A tryptophan sits on a strand at this binding site, with aromatic neighbors close by and acidic side chains on either flank. It belongs to our target, a START-like domain-containing protein from Hymenobacter.

The target sequence, possibly one domain of the protein: MALPDTQVKTPFVVDYPINASPKILFPYLATAAGLAQWFCDDANHVAGGRLNFVWDRENHYAEVGPQRLNRAARYVFSGPEHAAVADPSYVEFTLHSSAVTDEVFLHILDYSSAQAAEQRELWDGLVAKLREQVGG

The starting design, a helical minibinder of 67 residues: DEELEELDEEYDEALDEEEGAGLSPAERRERRRQRRLFRRFLRARFGPADDERRRNFLRAFRARRAQ

Computed backbone of the complex, before any changes:
């Protein structure tokens, strides 16, 4: 018997220390040009408050969520042509600093149907690219 | 989906030939591993609807190489 085509989604949460200031880091999280240096192959703004991410020569659209106090950026993944999705996947980047050590952390909230081990591998690789871009 | 797997394999082989010239075997393996990681990332966010977009892209790619 075939089960309903409903994917169970869970949040994946991870923190990475990055040796760079939030002022240097935030543009890499919040702008098309910055995201293109580590998160995707290319990116550009499109109509309707969306961002296009190019991965593997293909276009993928996301709604751009509000950016809070230059410390957070959220991207809500939409289907082709803005197909309505009841429980959309999303990624949110948040920067925070330790009050004790001044270490800067990139907090990643990644809500999807992916398994945690695969998500850790994915983000380890992407964050390594980000560190190369920012020198930390 | 057996067709999608075949199309993806053909695409990977073609990219290894086109973009992998001058790369060591280890570098080619790493590039293929990263492509697979991104495909899983995309499937997890966009779901089954992404399969049709991917299939159409890969069919077009195959057709261009057959010329």
């Amino acid at each position: 018997m075939a089960l309903p085509d409903t994917q169970v989604k869970t949040p994946f949460v991870v923190d990475y220390p990055i040796n760079a200031s939030p002022k240097i880091l935030f543009p890499y999280l919040a702008t098309a040009a910055g995201l293109a240096q580590w998160f995707c192959d290319d990116a550009n703004h499109v109509a309707g408050g969306r961002l296009n991410f190019v991965w593997d020569r293909e276009n993928h659209y996301a709604e751009v969520g509000p950016q809070r106090l230059n410390r957070a950026a959220r991207y809500v993944f939409s289907g082709p042509e803005h197909a309505a999705v009841a429980d959309p996947s999303y990624v949110e980047f948040t920067l925070h600093s330790s009050a004790v050590t001044d270490e800067v952390f990139l907090h990643i909230l990644d809500y999807s149907s992916a398994q945690a081990a695969e998500q850790r591998e994915l983000w380890d690789g992407l964050v390594a690219k980000l560190r190369e871009q920012v020198g930390g | 989906d057996e067709e999608l797997e075949e199309l993806d394999e053909e695409y990977d082989e073609a990219l290894d030939e086109e973009e992998g010239a001058g790369l060591s075997p280890a570098e080619r393996r790493e590039r293929r591993r990263q492509r697979r990681l991104f495909r899983r990332f995309l499937r997890a966010r966009f779901g089954p609807a992404d399969d049709e977009r991917r299939r159409n892209f890969l069919r077009a790619f195959r057709a261009r190489r057959a010329q």

Every structure and outcome here is a computed prediction, with nothing measured at the bench. Substitutions are always in the binder, and the partners they touch are always in the target. Each round begins from the working design, the best so far, and is carried forward only if it improves on it.

## Round 1

Binder Arg33 pairs with target Glu121, Phe46 rests on His60, Phe77 and Ser78, and Arg53 bonds to Glu58 and His60. Would arginine 33 to leucine, phenylalanine 46 to glutamate and arginine 53 to phenylalanine give a firmer hold?

No, a far looser one is predicted, with no reliable pose. Losing salt bridges while putting a charge against target rings may be too much at once.

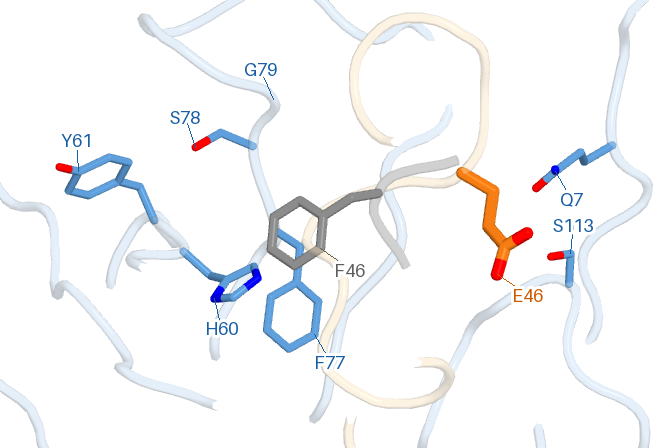
Phenylalanine 46 to glutamate, laid onto the earlier pose, with the old side chain gray, the new one orange and target residues, including His60 and Phe77, blue. Throughout, dashed lines are the polar contacts of just the one model drawn; some don't hold up in repeat predictions, and the text doesn't count them.

## Round 2

Does phenylalanine 46 to tyrosine, altering only the ring against His60, Phe77 and Ser78, leave affinity unchanged?

No, predicted affinity actually increases, and this becomes the working design. The ring keeps His60 and Phe77, while gaining contact with Tyr61 and a hydrogen bond to its backbone, the likely benefit of the hydroxyl.

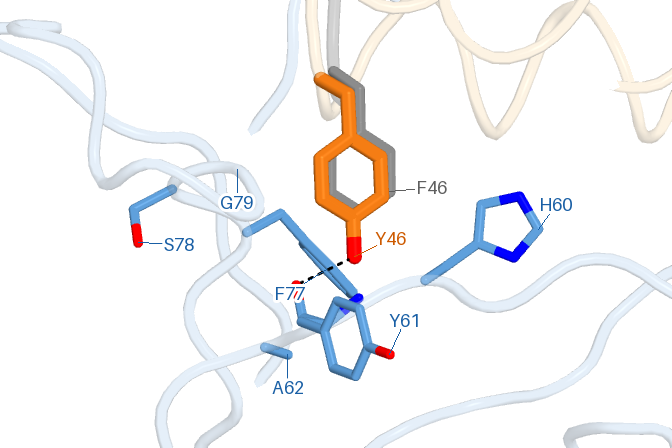
Phenylalanine 46 to tyrosine, beside target His60, Tyr61 and Phe77.

## Round 3

Binder Phe38 and Phe41 both lie against Trp55 and Leu122, and Tyr46 bonds to Tyr61. True or false: phenylalanine 38 to methionine, phenylalanine 41 to leucine and tyrosine 46 to phenylalanine make a weaker binder?

False, it is predicted to be stronger, and all three carry forward. Met38 keeps both partners, Leu41 meets Glu118, Gln119 and Leu122, and Phe46 gives up the hydrogen bond. Slimmer side chains at 38 and 41 may fit well enough to outweigh that loss.

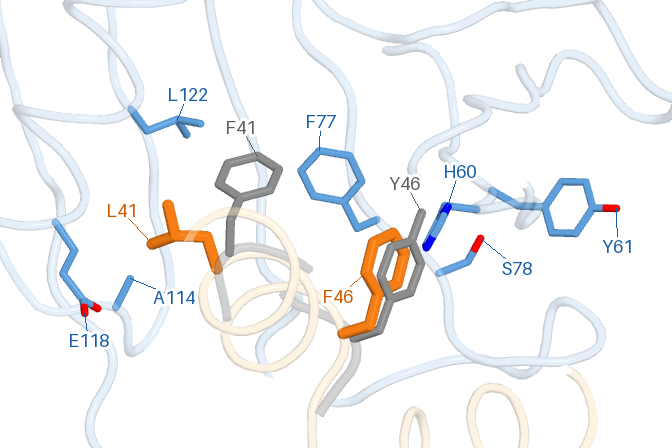
Tyrosine 46 to phenylalanine and phenylalanine 41 to leucine, with target His60, Phe77, Glu118 and Leu122.

## Round 4

Binder Leu41 now leans on the target helix, Phe46 on His60 and Phe77, and Arg53 on Glu58 and His60. Would leucine 41 to proline, phenylalanine 46 to methionine and arginine 53 to asparagine improve our hit?

No, the prediction is a large setback, without a dependable pose. Proline could disrupt the binder's second helix, though its effect is not isolated.

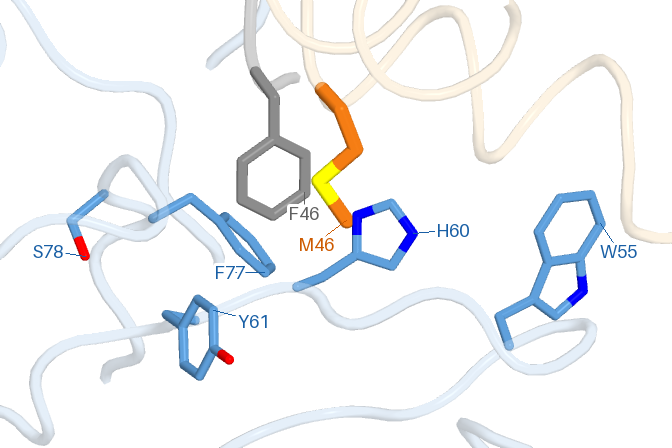
Phenylalanine 46 to methionine, near target Trp55, His60 and Phe77.

## Round 5

Binder Glu18 pairs with target Arg57, Ala44 touches Ser113 and Ala114, and Phe57 covers Arg57 and Glu58. How do glutamate 18 to glutamine, alanine 44 to threonine and phenylalanine 57 to glutamate look for binding?

Very poor: modelled binding deteriorates sharply, and the binder's placement is uncertain. Branched threonine may crowd the target loop, and the new glutamate may repel Glu58.

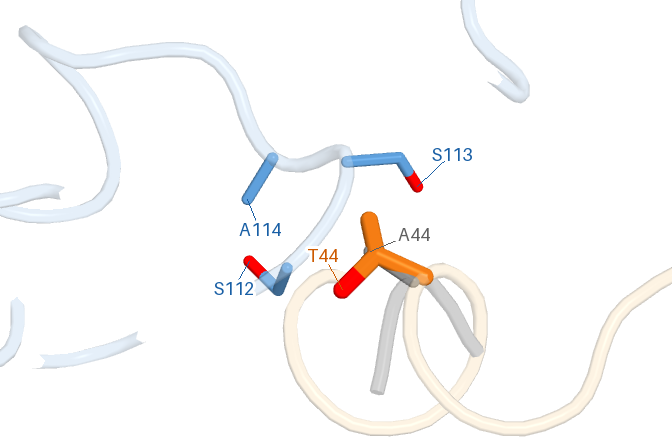
Alanine 44 to threonine, beside target Ser112, Ser113 and Ala114.

## Round 6

Binder Arg45 touches Phe77, pairs with Asp110 and bonds through its backbone to Ser89. Does arginine 45 to tryptophan sacrifice binding strength?

No, predicted strength is roughly preserved, and the working design stays. The indole reaches Phe39, Trp55, Phe77, Val91, Leu122 and Trp123 and hydrogen-bonds to Asp110. Perhaps this packing only repays the lost salt bridge.

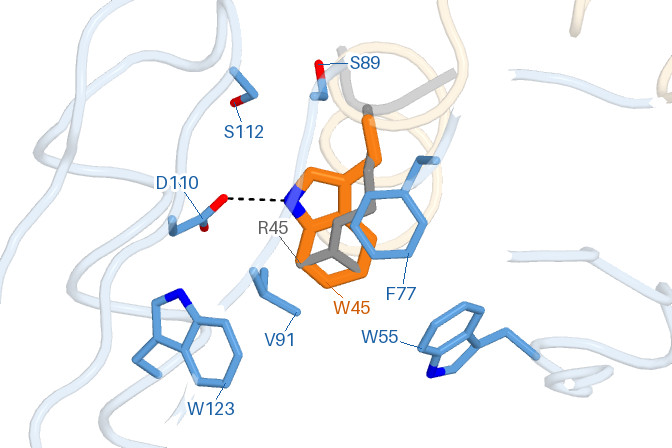
Arginine 45 to tryptophan, among target Trp55, Phe77, Asp110 and Trp123.

## Round 7

Binder Arg35 touches Asp56, Leu37 lies along Glu118 and Glu121, and Phe46 meets His60 and Phe77. With arginine 35 to alanine, leucine 37 to arginine and phenylalanine 46 to aspartate, would the binder hold more firmly?

No, far less firmly by prediction, and no trustworthy pose emerges. A short acid replacing the ring at 46 is one plausible cause.

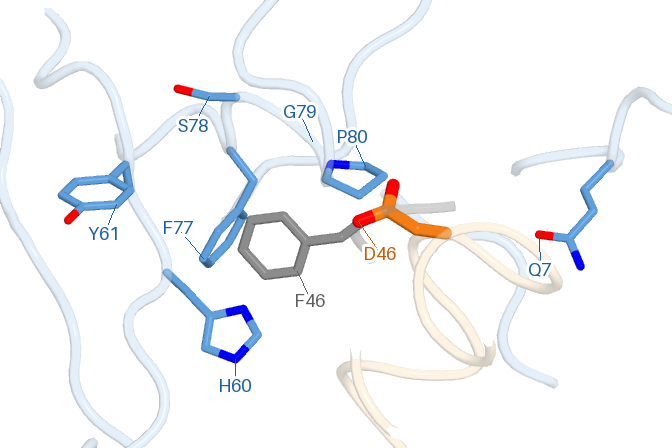
Phenylalanine 46 to aspartate, near target His60, Tyr61 and Phe77.

## Round 8

Binder Gln34 grazes Glu121, Arg53 holds Glu58 and His60, and Phe57 covers target Arg57 and Glu58. Do glutamine 34 to leucine, arginine 53 to alanine and phenylalanine 57 to arginine leave affinity intact?

No, computed affinity drops. The new arginine pairs with Asp56 and Glu58, but Leu34 has no steady partner, Ala53 hardly reaches Glu58, and target Arg57 loses its salt bridges. The new pairs apparently cannot cover the losses.

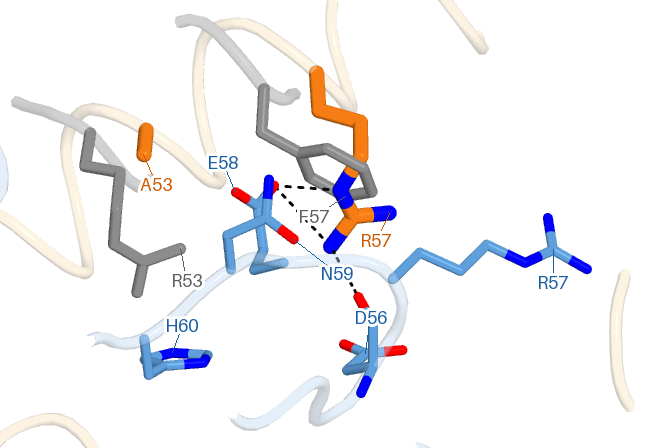
Phenylalanine 57 to arginine and arginine 53 to alanine, with target Asp56, Glu58 and His60.

## Round 9

Binder Leu15 brushes Asp56 and Arg57, Leu37 meets Glu118 and Glu121, and Arg45 pairs with Asp110. True or false: leucine 15 to aspartate, leucine 37 to phenylalanine and arginine 45 to threonine weaken the binder?

True, it is predicted to be much weaker, with no settled pose. Threonine probably offers neither arginine's charge pairing nor tryptophan's reach, though the other substitutions may contribute.

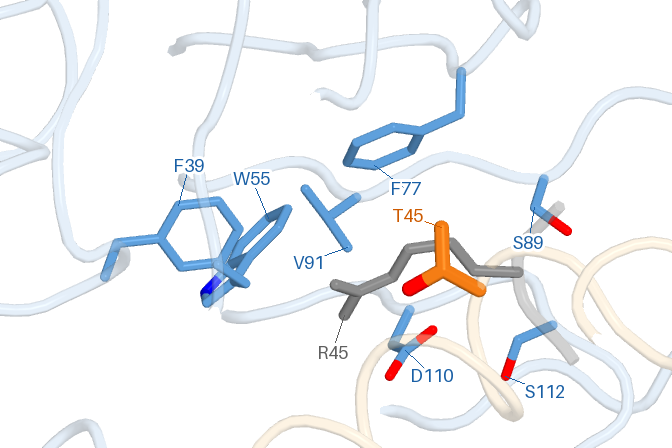
Arginine 45 to threonine, near target Trp55, Phe77 and Asp110.

## Round 10

Binder Leu37 touches Glu118 and Glu121, Met38 touches Trp55 and Leu122, and Arg53 holds Glu58 and His60. Would leucine 37 to asparagine, methionine 38 to leucine and arginine 53 to methionine improve on the working design?

No, a setback is predicted. Leu38 keeps only Trp55, while Asn37 and Met53 merely skim the target. Losing arginine's polar bonds likely contributes.

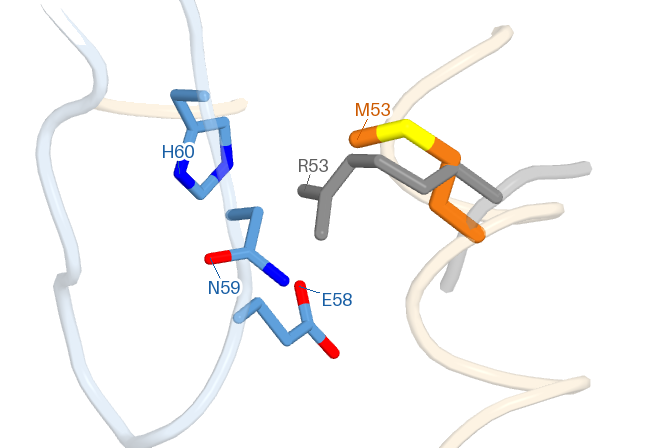
Arginine 53 to methionine, beside target Glu58, Asn59 and His60.

## Round 11

Binder Ala49 has no steady partner, while Arg53 and Phe57 share Glu58. How do alanine 49 to tyrosine, arginine 53 to lysine and phenylalanine 57 to tyrosine look?

Poor: expected binding deteriorates greatly. Tyr49 finds Pro80, but Lys53 and Tyr57 make only glancing contact, and binder Leu42 leaves His60. Even similar side chains seem to fit this patch differently.

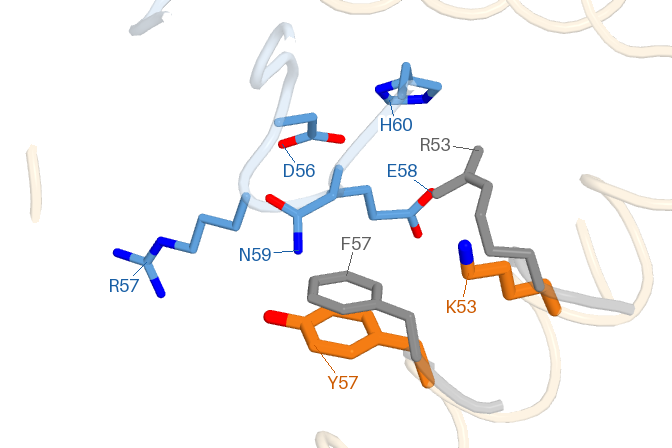
Arginine 53 to lysine and phenylalanine 57 to tyrosine, with target Arg57, Glu58 and Asn59.

## Round 12

Binder Arg33 and Leu37 both meet Glu121, and Arg54 bridges Asp56 and Glu58. Do arginine 33 to alanine, leucine 37 to arginine and arginine 54 to alanine sacrifice strength?

Yes, a great deal of predicted strength. Arg37 takes over the Glu121 salt bridge, but neither alanine holds the target and the pose shifts. Binder Arg54 may have helped fix the orientation.

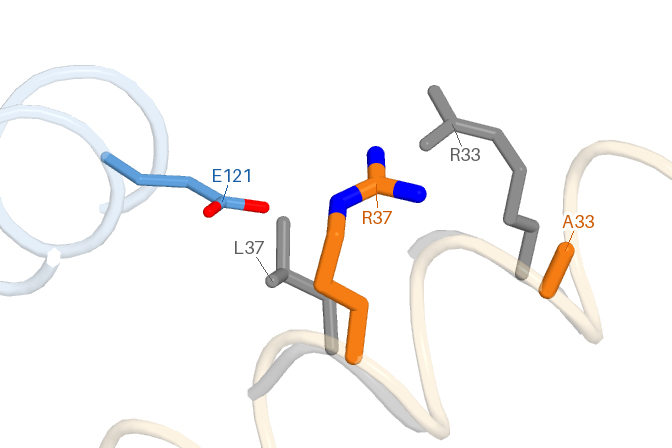
Leucine 37 to arginine and arginine 33 to alanine at target Glu121, with the old binder laid onto the new pose.

## Round 13

Binder Phe46 rests on His60, Phe77 and Ser78. Would phenylalanine 46 to leucine tighten the hold?

No, the modelled hold loosens. Leucine only grazes those partners, suggesting that this spot needs a broad, flat ring as well as a nonpolar surface.

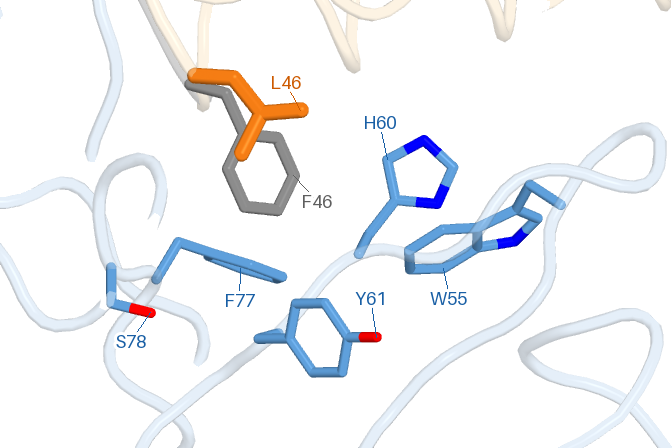
Phenylalanine 46 to leucine, beside target His60, Phe77 and Ser78.

## Round 14

Binder Glu19, Arg39 and Arg53 pair with target Arg57, Asp56 and Glu58, respectively. Does affinity survive glutamate 19 to serine, arginine 39 to leucine and arginine 53 to lysine intact?

No, predicted affinity falls. Ser19 loses contact, Leu39 simply leans on Asp56, and Lys53 bonds to the Asn59 backbone. The lost charge pairs probably matter, although binder Arg35 gains one with Asp56.

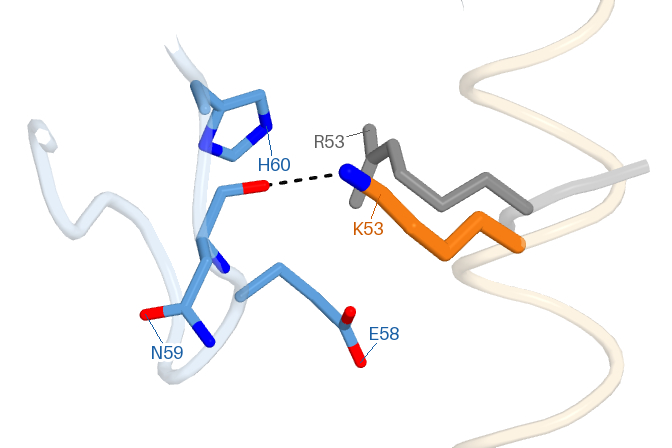
Arginine 53 to lysine, near target Glu58, Asn59 and His60.

## Round 15

Binder Tyr11 touches and hydrogen-bonds to Asp56. True or false: tyrosine 11 to phenylalanine makes a weaker binder?

False; computed binding barely shifts, and the working design keeps tyrosine. Phe11 lies against Asp56 and Arg57, so the hydroxyl appears dispensable.

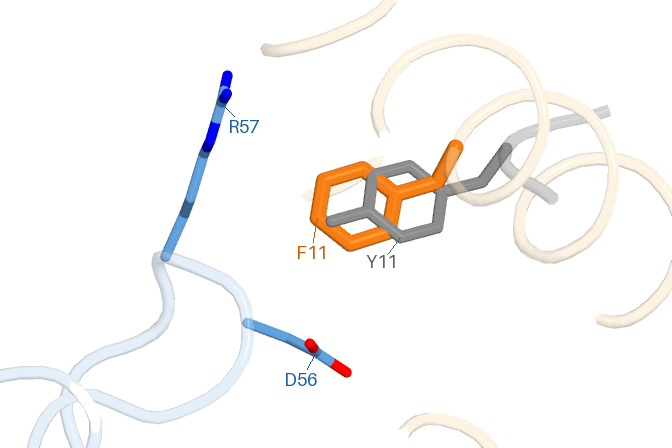
Tyrosine 11 to phenylalanine, beside target Asp56 and Arg57.

## Round 16

Binder Phe57 covers target Arg57 and Glu58. Would phenylalanine 57 to aspartate improve our hit?

No, it is a large predicted setback. Aspartate sits close to Glu58, and other binder bonds to Asp56 and Arg57 disappear. Lost packing and like-charge repulsion probably unsettle the whole patch.

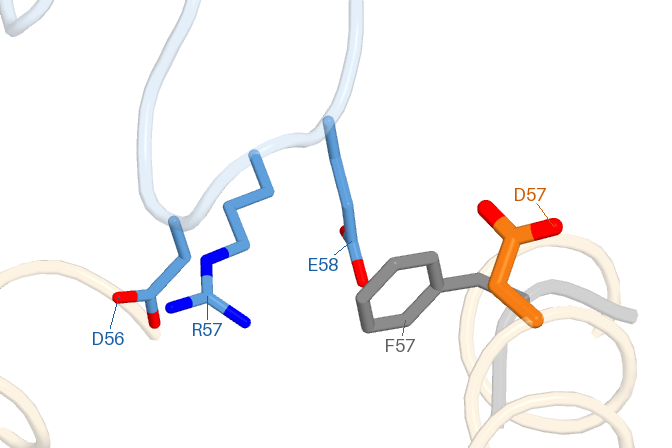
Phenylalanine 57 to aspartate, near target Asp56, Arg57 and Glu58.

## Round 17

Binder Leu15 brushes Asp56 and Arg57, Leu41 meets Glu118, Gln119 and Leu122, and Arg53 holds Glu58 and His60. How do leucine 15 to methionine, leucine 41 to glycine and arginine 53 to glycine look?

Poor, with predicted binding falling steeply. Met15 settles against Arg57, but the glycines scarcely touch anything. Besides removing side chains, they may loosen the binder's helices.

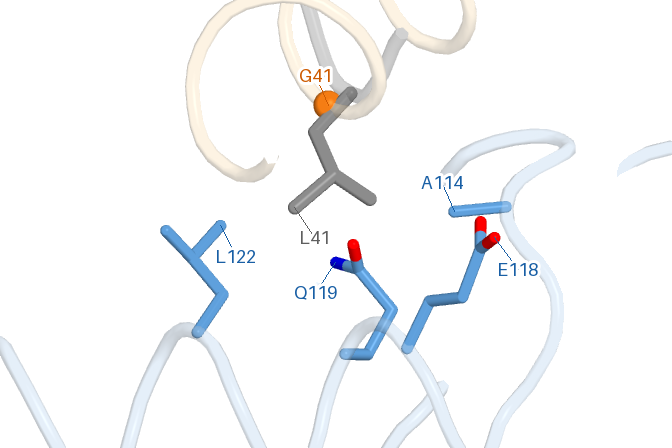
Leucine 41 to glycine, facing target Glu118, Gln119 and Leu122.

## Round 18

Binder Tyr11 bonds to Asp56, Leu41 lies on the target helix, and Arg53 pairs with Glu58. Do tyrosine 11 to phenylalanine, leucine 41 to glutamate and arginine 53 to phenylalanine cost strength?

Yes, modelled strength suffers badly. The binder lands elsewhere, with Phe11 on Ile24, Glu41 at Thr31, Ala32 and His45, and Phe53 on Leu69. Since Phe11 alone is tolerated, suspicion falls on the other two.

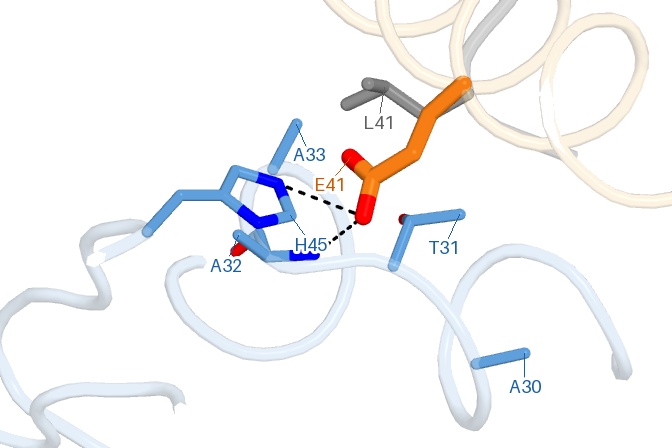
Leucine 41 to glutamate near target Thr31, Ala32 and His45, with the old binder laid onto the new pose.

## Round 19

Binder Leu15 grazes Asp56 and Arg57, Met38 touches Trp55 and Leu122, and Arg45 meets Phe77, Ser89 and Asp110. Would leucine 15 to isoleucine, methionine 38 to leucine and arginine 45 to tryptophan give a firmer hold?

Yes, a firmer hold is predicted, and all three are kept. Ile15 rests on Arg57, Leu38 on Trp55, and Trp45 fills the aromatic pocket while bonding to Asp110. Binder Phe46 also gains Trp55. Tryptophan alone is neutral, so the gain may come from its companions or from their combined fit.

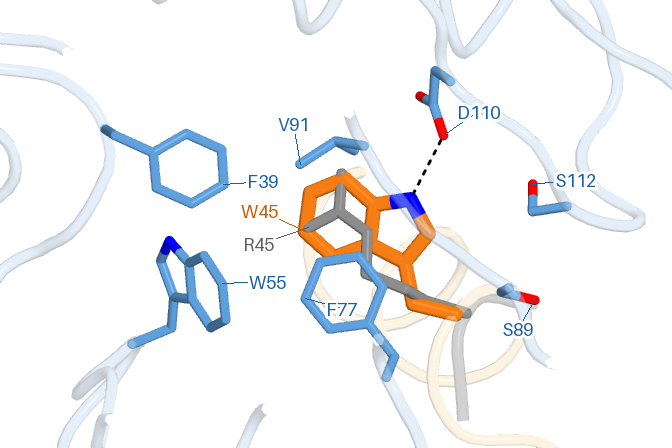
Arginine 45 to tryptophan, among target Phe39, Trp55, Phe77 and Asp110.

## What the target wants

Round 19 gives the best design overall, predicted to bind far better than the start: DEELEELDEEYDEAIDEEEGAGLSPAERRERRRQRRLLRRLLRAWFGPADDERRRNFLRAFRARRAQ

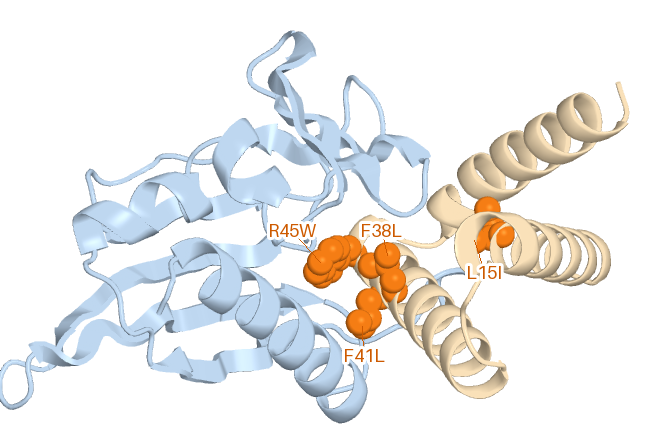
The final complex, with the target pale blue, the binder pale orange and side chains that differ from the start as orange spheres.

The predictions favor a nonpolar core on the binder's second helix: Leu38 and Leu42 against target Trp55, Leu41 against target Leu122, and an aromatic ring at 46 against target His60 and Phe77. Binder position 45 accepts arginine or tryptophan, both large and able to bond to target Asp110.

Around that core, they favor complementary charges. Binder Arg33 and Arg40 face the target helix's glutamates, binder Arg39, Arg53 and Arg54 face target Asp56 and Glu58, and binder Glu18 and Glu19 face target Arg57. Every variant lacking binder Arg53 fares worse, although none changes it alone. Binder position 57 does best as phenylalanine, while 11 takes tyrosine or phenylalanine.

The predictions argue most directly against aspartate at binder position 57 and leucine at 46. With less certainty, since these come in combinations, they also discourage acids at 41 or 46, threonine at 44 or 45, and proline or glycine at helical contact positions.